Q: What surface does this 65-residue minibinder cover on its target, a PAS fold domain-containing protein from Halobacteria?

Target: MDRGPTPRPELRAALREALTADRGSFRDSVDRLASEYDFDAQRLGADPETFDPPAAVAPLDVSDREPVWRAWMLAEAPLGVVVAGAAYHDNPVLYANRATRRLTGHSLAALWGENLRRLQGPGTDGAAVDTLRNALRNWNGVTVELRNYRADGTPFTNRVTLVPSPGDDGTVRHWFGLQAAVPAD

Starting binder: MTKEELKKLVDRKLHKLLNALSQYGIYFSRKIVRAMDEYFTNNLEAFEKFEKFVEEYVKEEKKKR

A: It covers a largely loop-built surface, where target Tyr88, His89 and Trp139 lie among aspartates and arginines. The binder meets it with two helices and their connecting loop. Every structure and binding outcome here is computed, and none is measured. Each trial is built on and compared with the reference, the best design so far.

Q: Does N19H bring about stronger binding than that of the starting design?

A: Yes, stronger binding is predicted, and this becomes the reference. In the binder's first helix, Asn19 touches and hydrogen-bonds to target Trp139. His19 does the same, but also lies against target Arg137 and hydrogen-bonds to its backbone. The polar ring probably helps by bridging these residues. Binder Lys16 also gains contact with target Thr171.

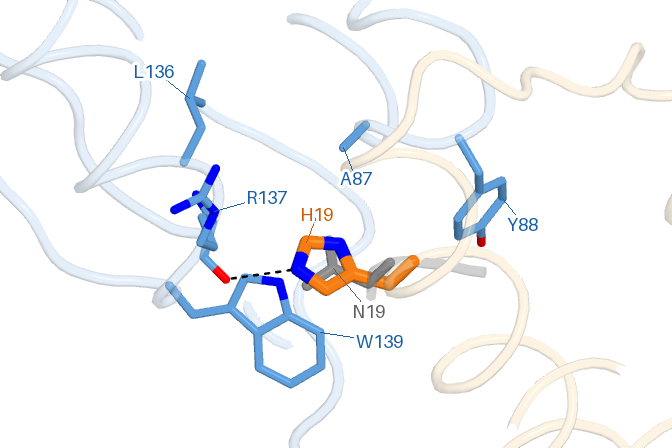
N19H is shown with the old side chain in gray, the new one in orange, and target residues including Arg137 and Trp139 in blue. In every panel, a dashed line is a polar contact in that particular model; the text follows the consensus of the predictions, so the two can differ.

Q: Should I worry about what S22A does to binding?

A: No, it seems to leave predicted binding alone, and the reference keeps Ser22. Either side chain at this first-helix position rests against target Ala87 and Tyr88, so the hydroxyl appears dispensable.

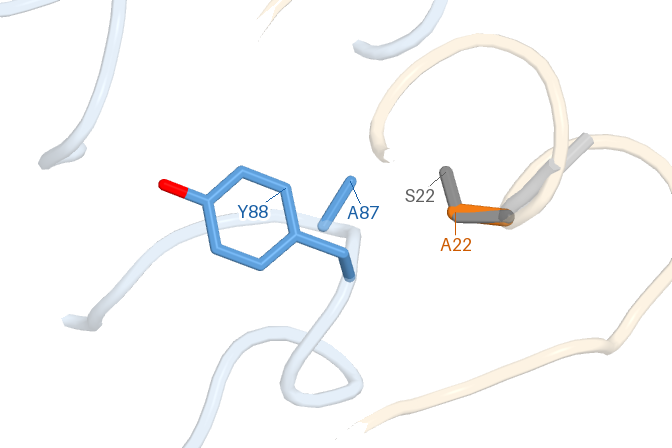
S22A is shown beside target Ala87 and Tyr88.

Q: Identify the impact of S22D on binding strength.

A: Predicted binding strength decreases sharply. Where Ser22 sat against target Ala87 and Tyr88, the new contacts are unknown, because the variant cannot be placed reliably. A larger, charged group plausibly fits poorly beside those largely nonpolar neighbors.

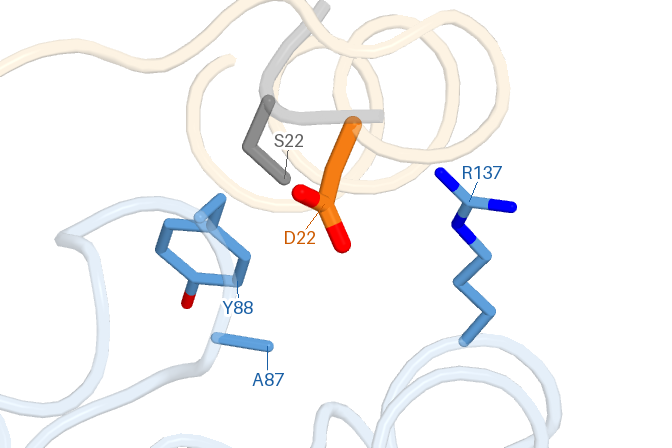
S22D is shown with target Ala87, Tyr88 and Arg137.

Q: Tell me whether K16D, Q23E and V33I together improve affinity.

A: No, modelled affinity drops steeply. In the reference, binder Lys16 touches target Thr171, binder Gln23 hydrogen-bonds to target Arg137, and Val33 in the second helix meets target Tyr88 and His89. The variant has no dependable bound arrangement, and the effect of added negative charge cannot be separated from that of the bulkier isoleucine.

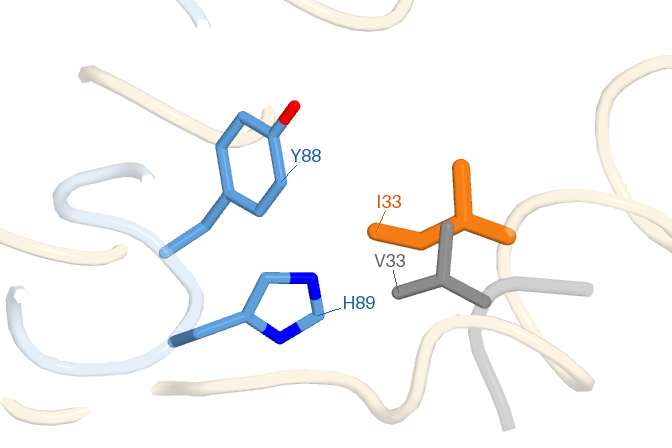
V33I is shown beside target Tyr88 and His89.

Q: Predict the direction in which H19F with Q23D shifts affinity.

A: Downward; computed affinity falls a long way, and the binder's placement becomes uncertain. Phenylalanine cannot make the hydrogen bonds from binder His19 to target Arg137 and Trp139, while aspartate may be too short to replace binder Gln23 against Arg137. Either substitution could be responsible.

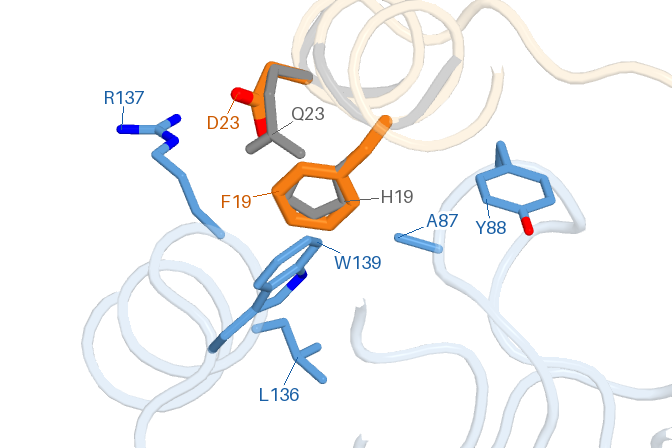
H19F and Q23D are laid onto the earlier design's pose, near target Leu136, Arg137 and Trp139.

Q: Is R12S with Y27A expected to be affinity-enhancing or affinity-reducing?

A: It is expected to be strongly reducing. In the first helix, Ser12 keeps the arginine's contact with target Asp169 and adds a hydrogen bond, while Gln23 gains one to the backbone of target Arg137. In the binder's loop, however, Tyr27 lay against target Tyr88 and Asp90, which alanine hardly reaches. Losing that ring is the likelier cause, though the trial does not isolate it.

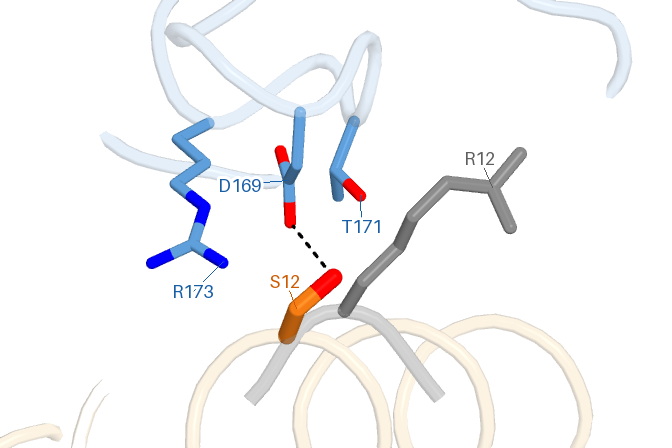
R12S is shown with target Asp169, Thr171 and Arg173.

Q: Does L18R give stronger binding than the reference?

A: No, predicted binding weakens greatly. Leu18, in the first helix, provides a nonpolar surface for target Tyr88. With arginine, no trustworthy complex emerges, perhaps because a long, charged side chain is costly to bury there.

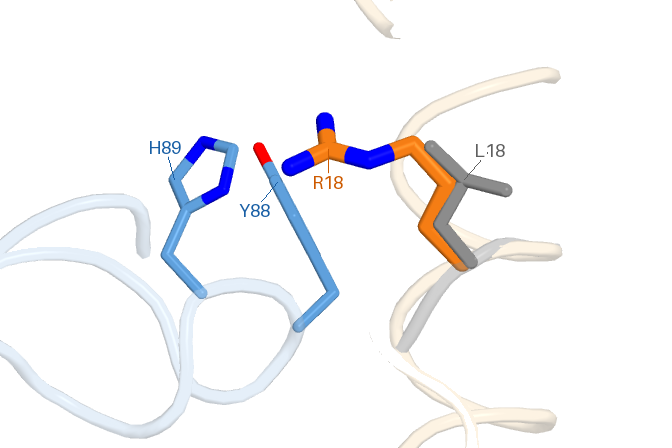
L18R is laid onto the earlier design's pose, beside target Tyr88 and His89.

Q: Is D11A with R12K any cause for concern?

A: No, modelled binding stays about level, and neither substitution is kept. In the first helix, Lys12 touches target Asp169 as arginine did. Ala11 gives up a salt bridge to target Arg173, but also removes a negative charge near Asp169, so those effects may cancel.

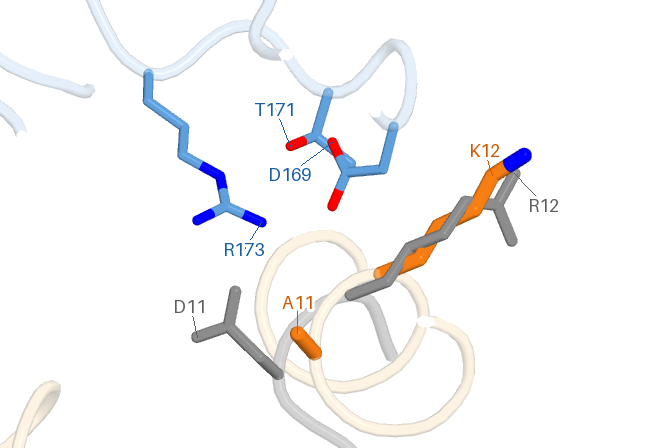
D11A and R12K are shown with target Asp169, Thr171 and Arg173.

Q: What impact does R30E have on binding strength?

A: Predicted binding strength decreases. Arg30, in the second helix, forms salt bridges with target Asp61 and Asp64 and leans on His89. Glutamate hydrogen-bonds to His89 but loses the bridges and brings a like charge near Asp61, which probably repels it.

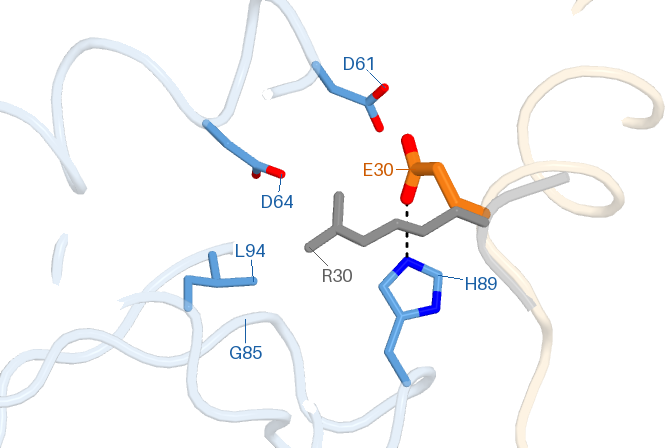
R30E is shown with target Asp61, Asp64 and His89.

Q: Can you tell me whether H19K improves affinity?

A: No improvement is predicted; affinity drops heavily, and the binder has no reliable position. Lysine lacks the ring that linked target Arg137 and Trp139, and would put a positive charge near that arginine. Both changes could contribute.

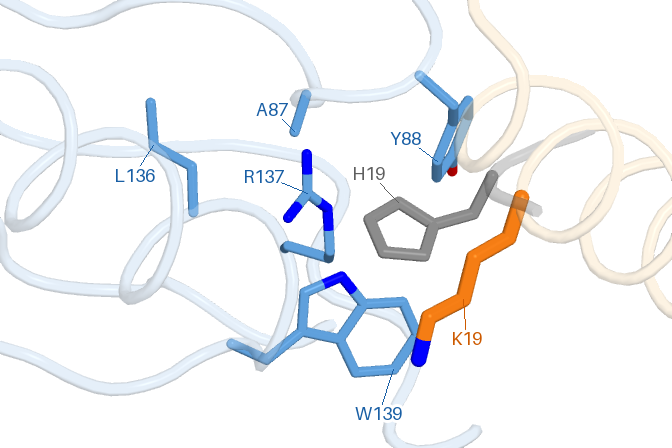
H19K is shown with target Leu136, Arg137 and Trp139.

Q: Which way does D11F with R12L shift affinity?

A: Downward, by a large predicted margin. Binder Phe11 contacts target Asp169 and Arg173 but cannot form the old salt bridge, and binder Leu12 reaches target Thr171 as well as Asp169. Hydrogen bonds from binder His15 to target Arg173 and from binder Gln23 to target Arg137 also disappear. This greasy pair seems poorly suited to a charged patch.

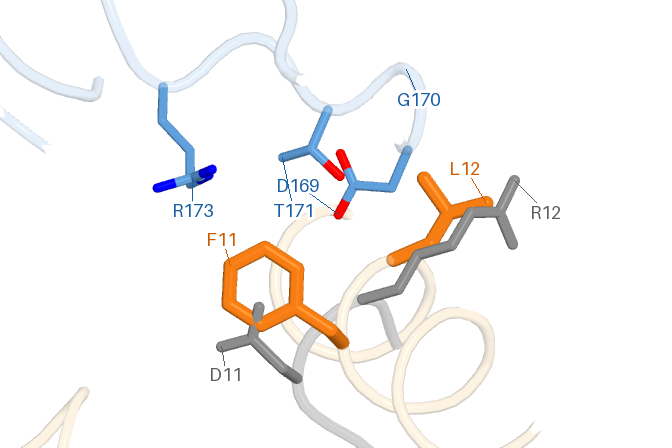
D11F and R12L are shown with target Asp169, Thr171 and Arg173.

Q: Is R30Y expected to enhance or reduce affinity?

A: It is expected to reduce it. Binder Tyr30 still rests against target His89, but the salt bridges to Asp61 and Asp64 are gone. Together with the glutamate result, this suggests that positive charge matters here.

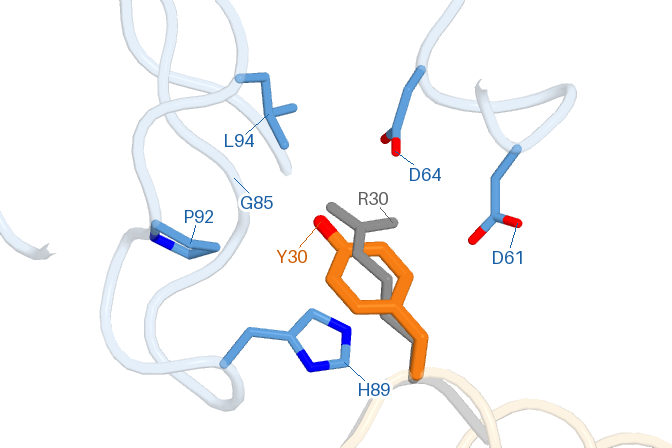
R30Y is shown with target Asp61, Asp64 and His89.

Q: Does R12K with Q23F bring about stronger binding?

A: Yes, predicted binding strengthens, and both join His19 in the new reference. Binder Phe23 gives up glutamine's hydrogen bond to target Arg137 but nestles among Ala87, Arg133, Leu136 and Arg137, whose nonpolar portions can accommodate a ring. Binder Lys12 stays against target Asp169 and adds a hydrogen bond to its backbone. R12K brought no gain alongside D11A, which points toward phenylalanine, but neither substitution is tested alone.

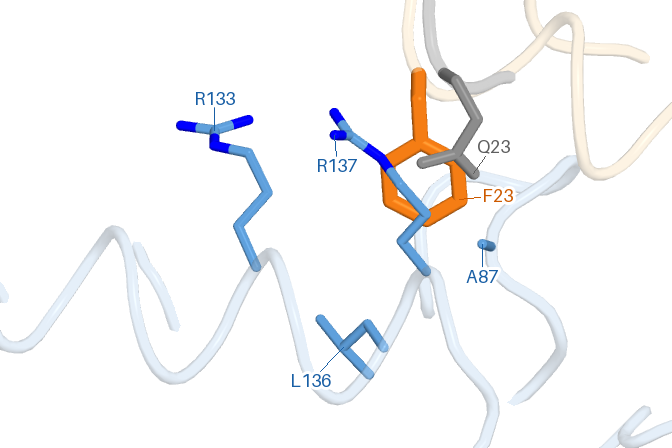
Q23F is shown with target Ala87, Arg133, Leu136 and Arg137.

Q: Should I worry about S22A in this new reference?

A: No, it again seems to leave computed binding alone, and Ser22 stays. Alanine preserves the contacts with target Ala87 and Tyr88, supporting the idea that small size is what counts.

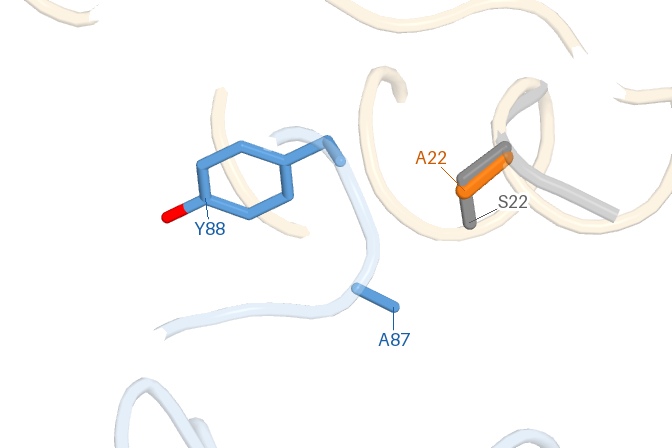
S22A is shown next to target Ala87 and Tyr88.

Q: Identify the impact of L6R on binding strength.

A: Modelled binding strength decreases. Neither leucine nor arginine at this early first-helix position makes lasting contact with the target, so the contacts do not explain the loss.

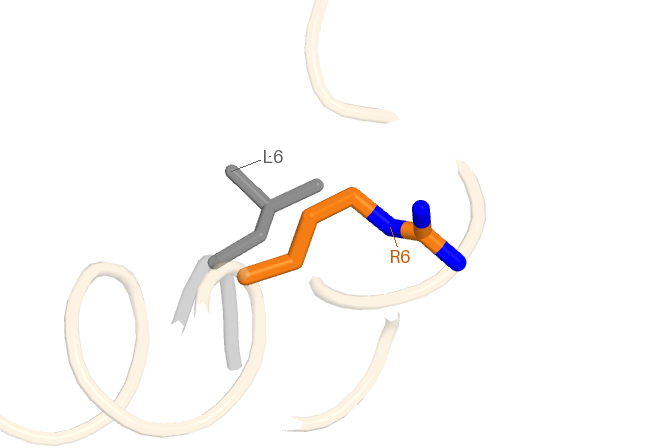
L6R is shown with no target residue near enough to draw.

Q: Tell me whether K13L, S29T and R30K together improve affinity.

A: Yes, predicted affinity improves, and all three enter the reference. First-helix position 13 has no consistent target contact before or after, and loop position 29 only grazes target His89 either way. Binder Lys30 retains arginine's salt bridges to target Asp61 and Asp64 and its contact with His89. These contacts leave the gain unexplained, and no single substitution can take the credit.

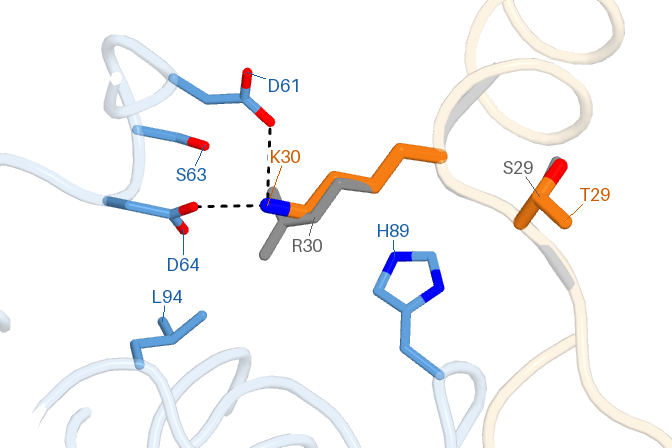
S29T and R30K are shown with target Asp61, Asp64 and His89.

Q: Predict the direction in which F28A shifts affinity.

A: Downward; a large drop is predicted. In the binder's loop, the backbone of Phe28 hydrogen-bonds to the backbone of target Tyr88 and to target His89, whereas Ala28 holds no stable contact. Alanine has the same backbone groups, so the ring may serve to hold the loop in position.

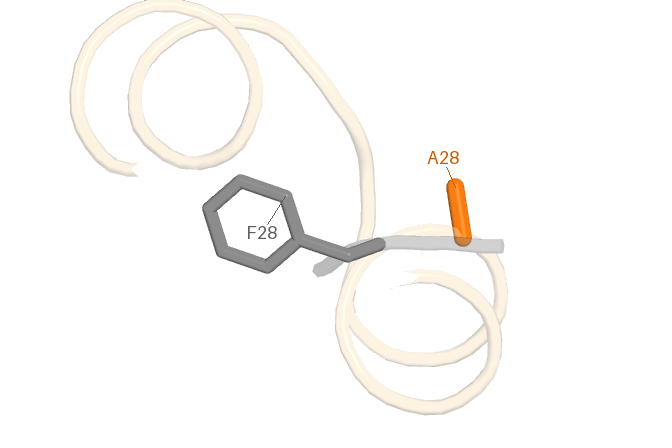
F28A is shown with the old binder laid onto the new pose and no target residue close enough to draw.

Q: Which design is best overall?

A: The one carrying R12K, K13L, N19H, Q23F, S29T and R30K, which is predicted to bind far better than the starting design.

Final binder: MTKEELKKLVDKLLHKLLHALSFYGIYFTKKIVRAMDEYFTNNLEAFEKFEKFVEEYVKEEKKKR

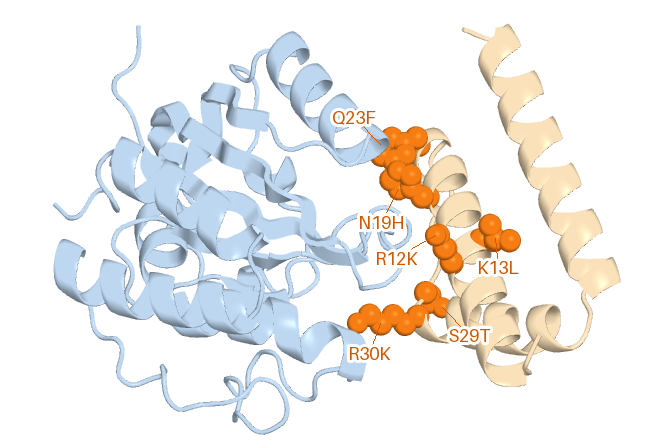
The whole final complex is shown with the target in pale blue, the binder in pale orange, and side chains that differ from the start as orange spheres.

Q: What does this target want from a binder?

A: The predictions favor surrounding target Tyr88 with binder His15, a nonpolar Leu18, a small serine or alanine at 22, and probably the ring of Tyr27. They also favor Phe28 in the loop, whose backbone bonds to target Tyr88 and His89.

Near target Arg137 and Trp139, histidine is the best residue tried at binder position 19, apparently for combining a flat surface with hydrogen bonding. Binder Phe23, which ends up against target Arg133 and Arg137, is favored together with Lys12 at target Asp169. Binder position 30 does best with lysine or arginine facing target Asp61 and Asp64.

The predictions disfavor arginine at binder positions 6 and 18, lysine at 19, aspartate at 22, alanine at 28, and loss of the positive charge at 30. They also disfavor bulky nonpolar residues at 11 and 12 together. Acidic residues at 23 look doubtful despite the nearby target arginines, though they appear only alongside other substitutions.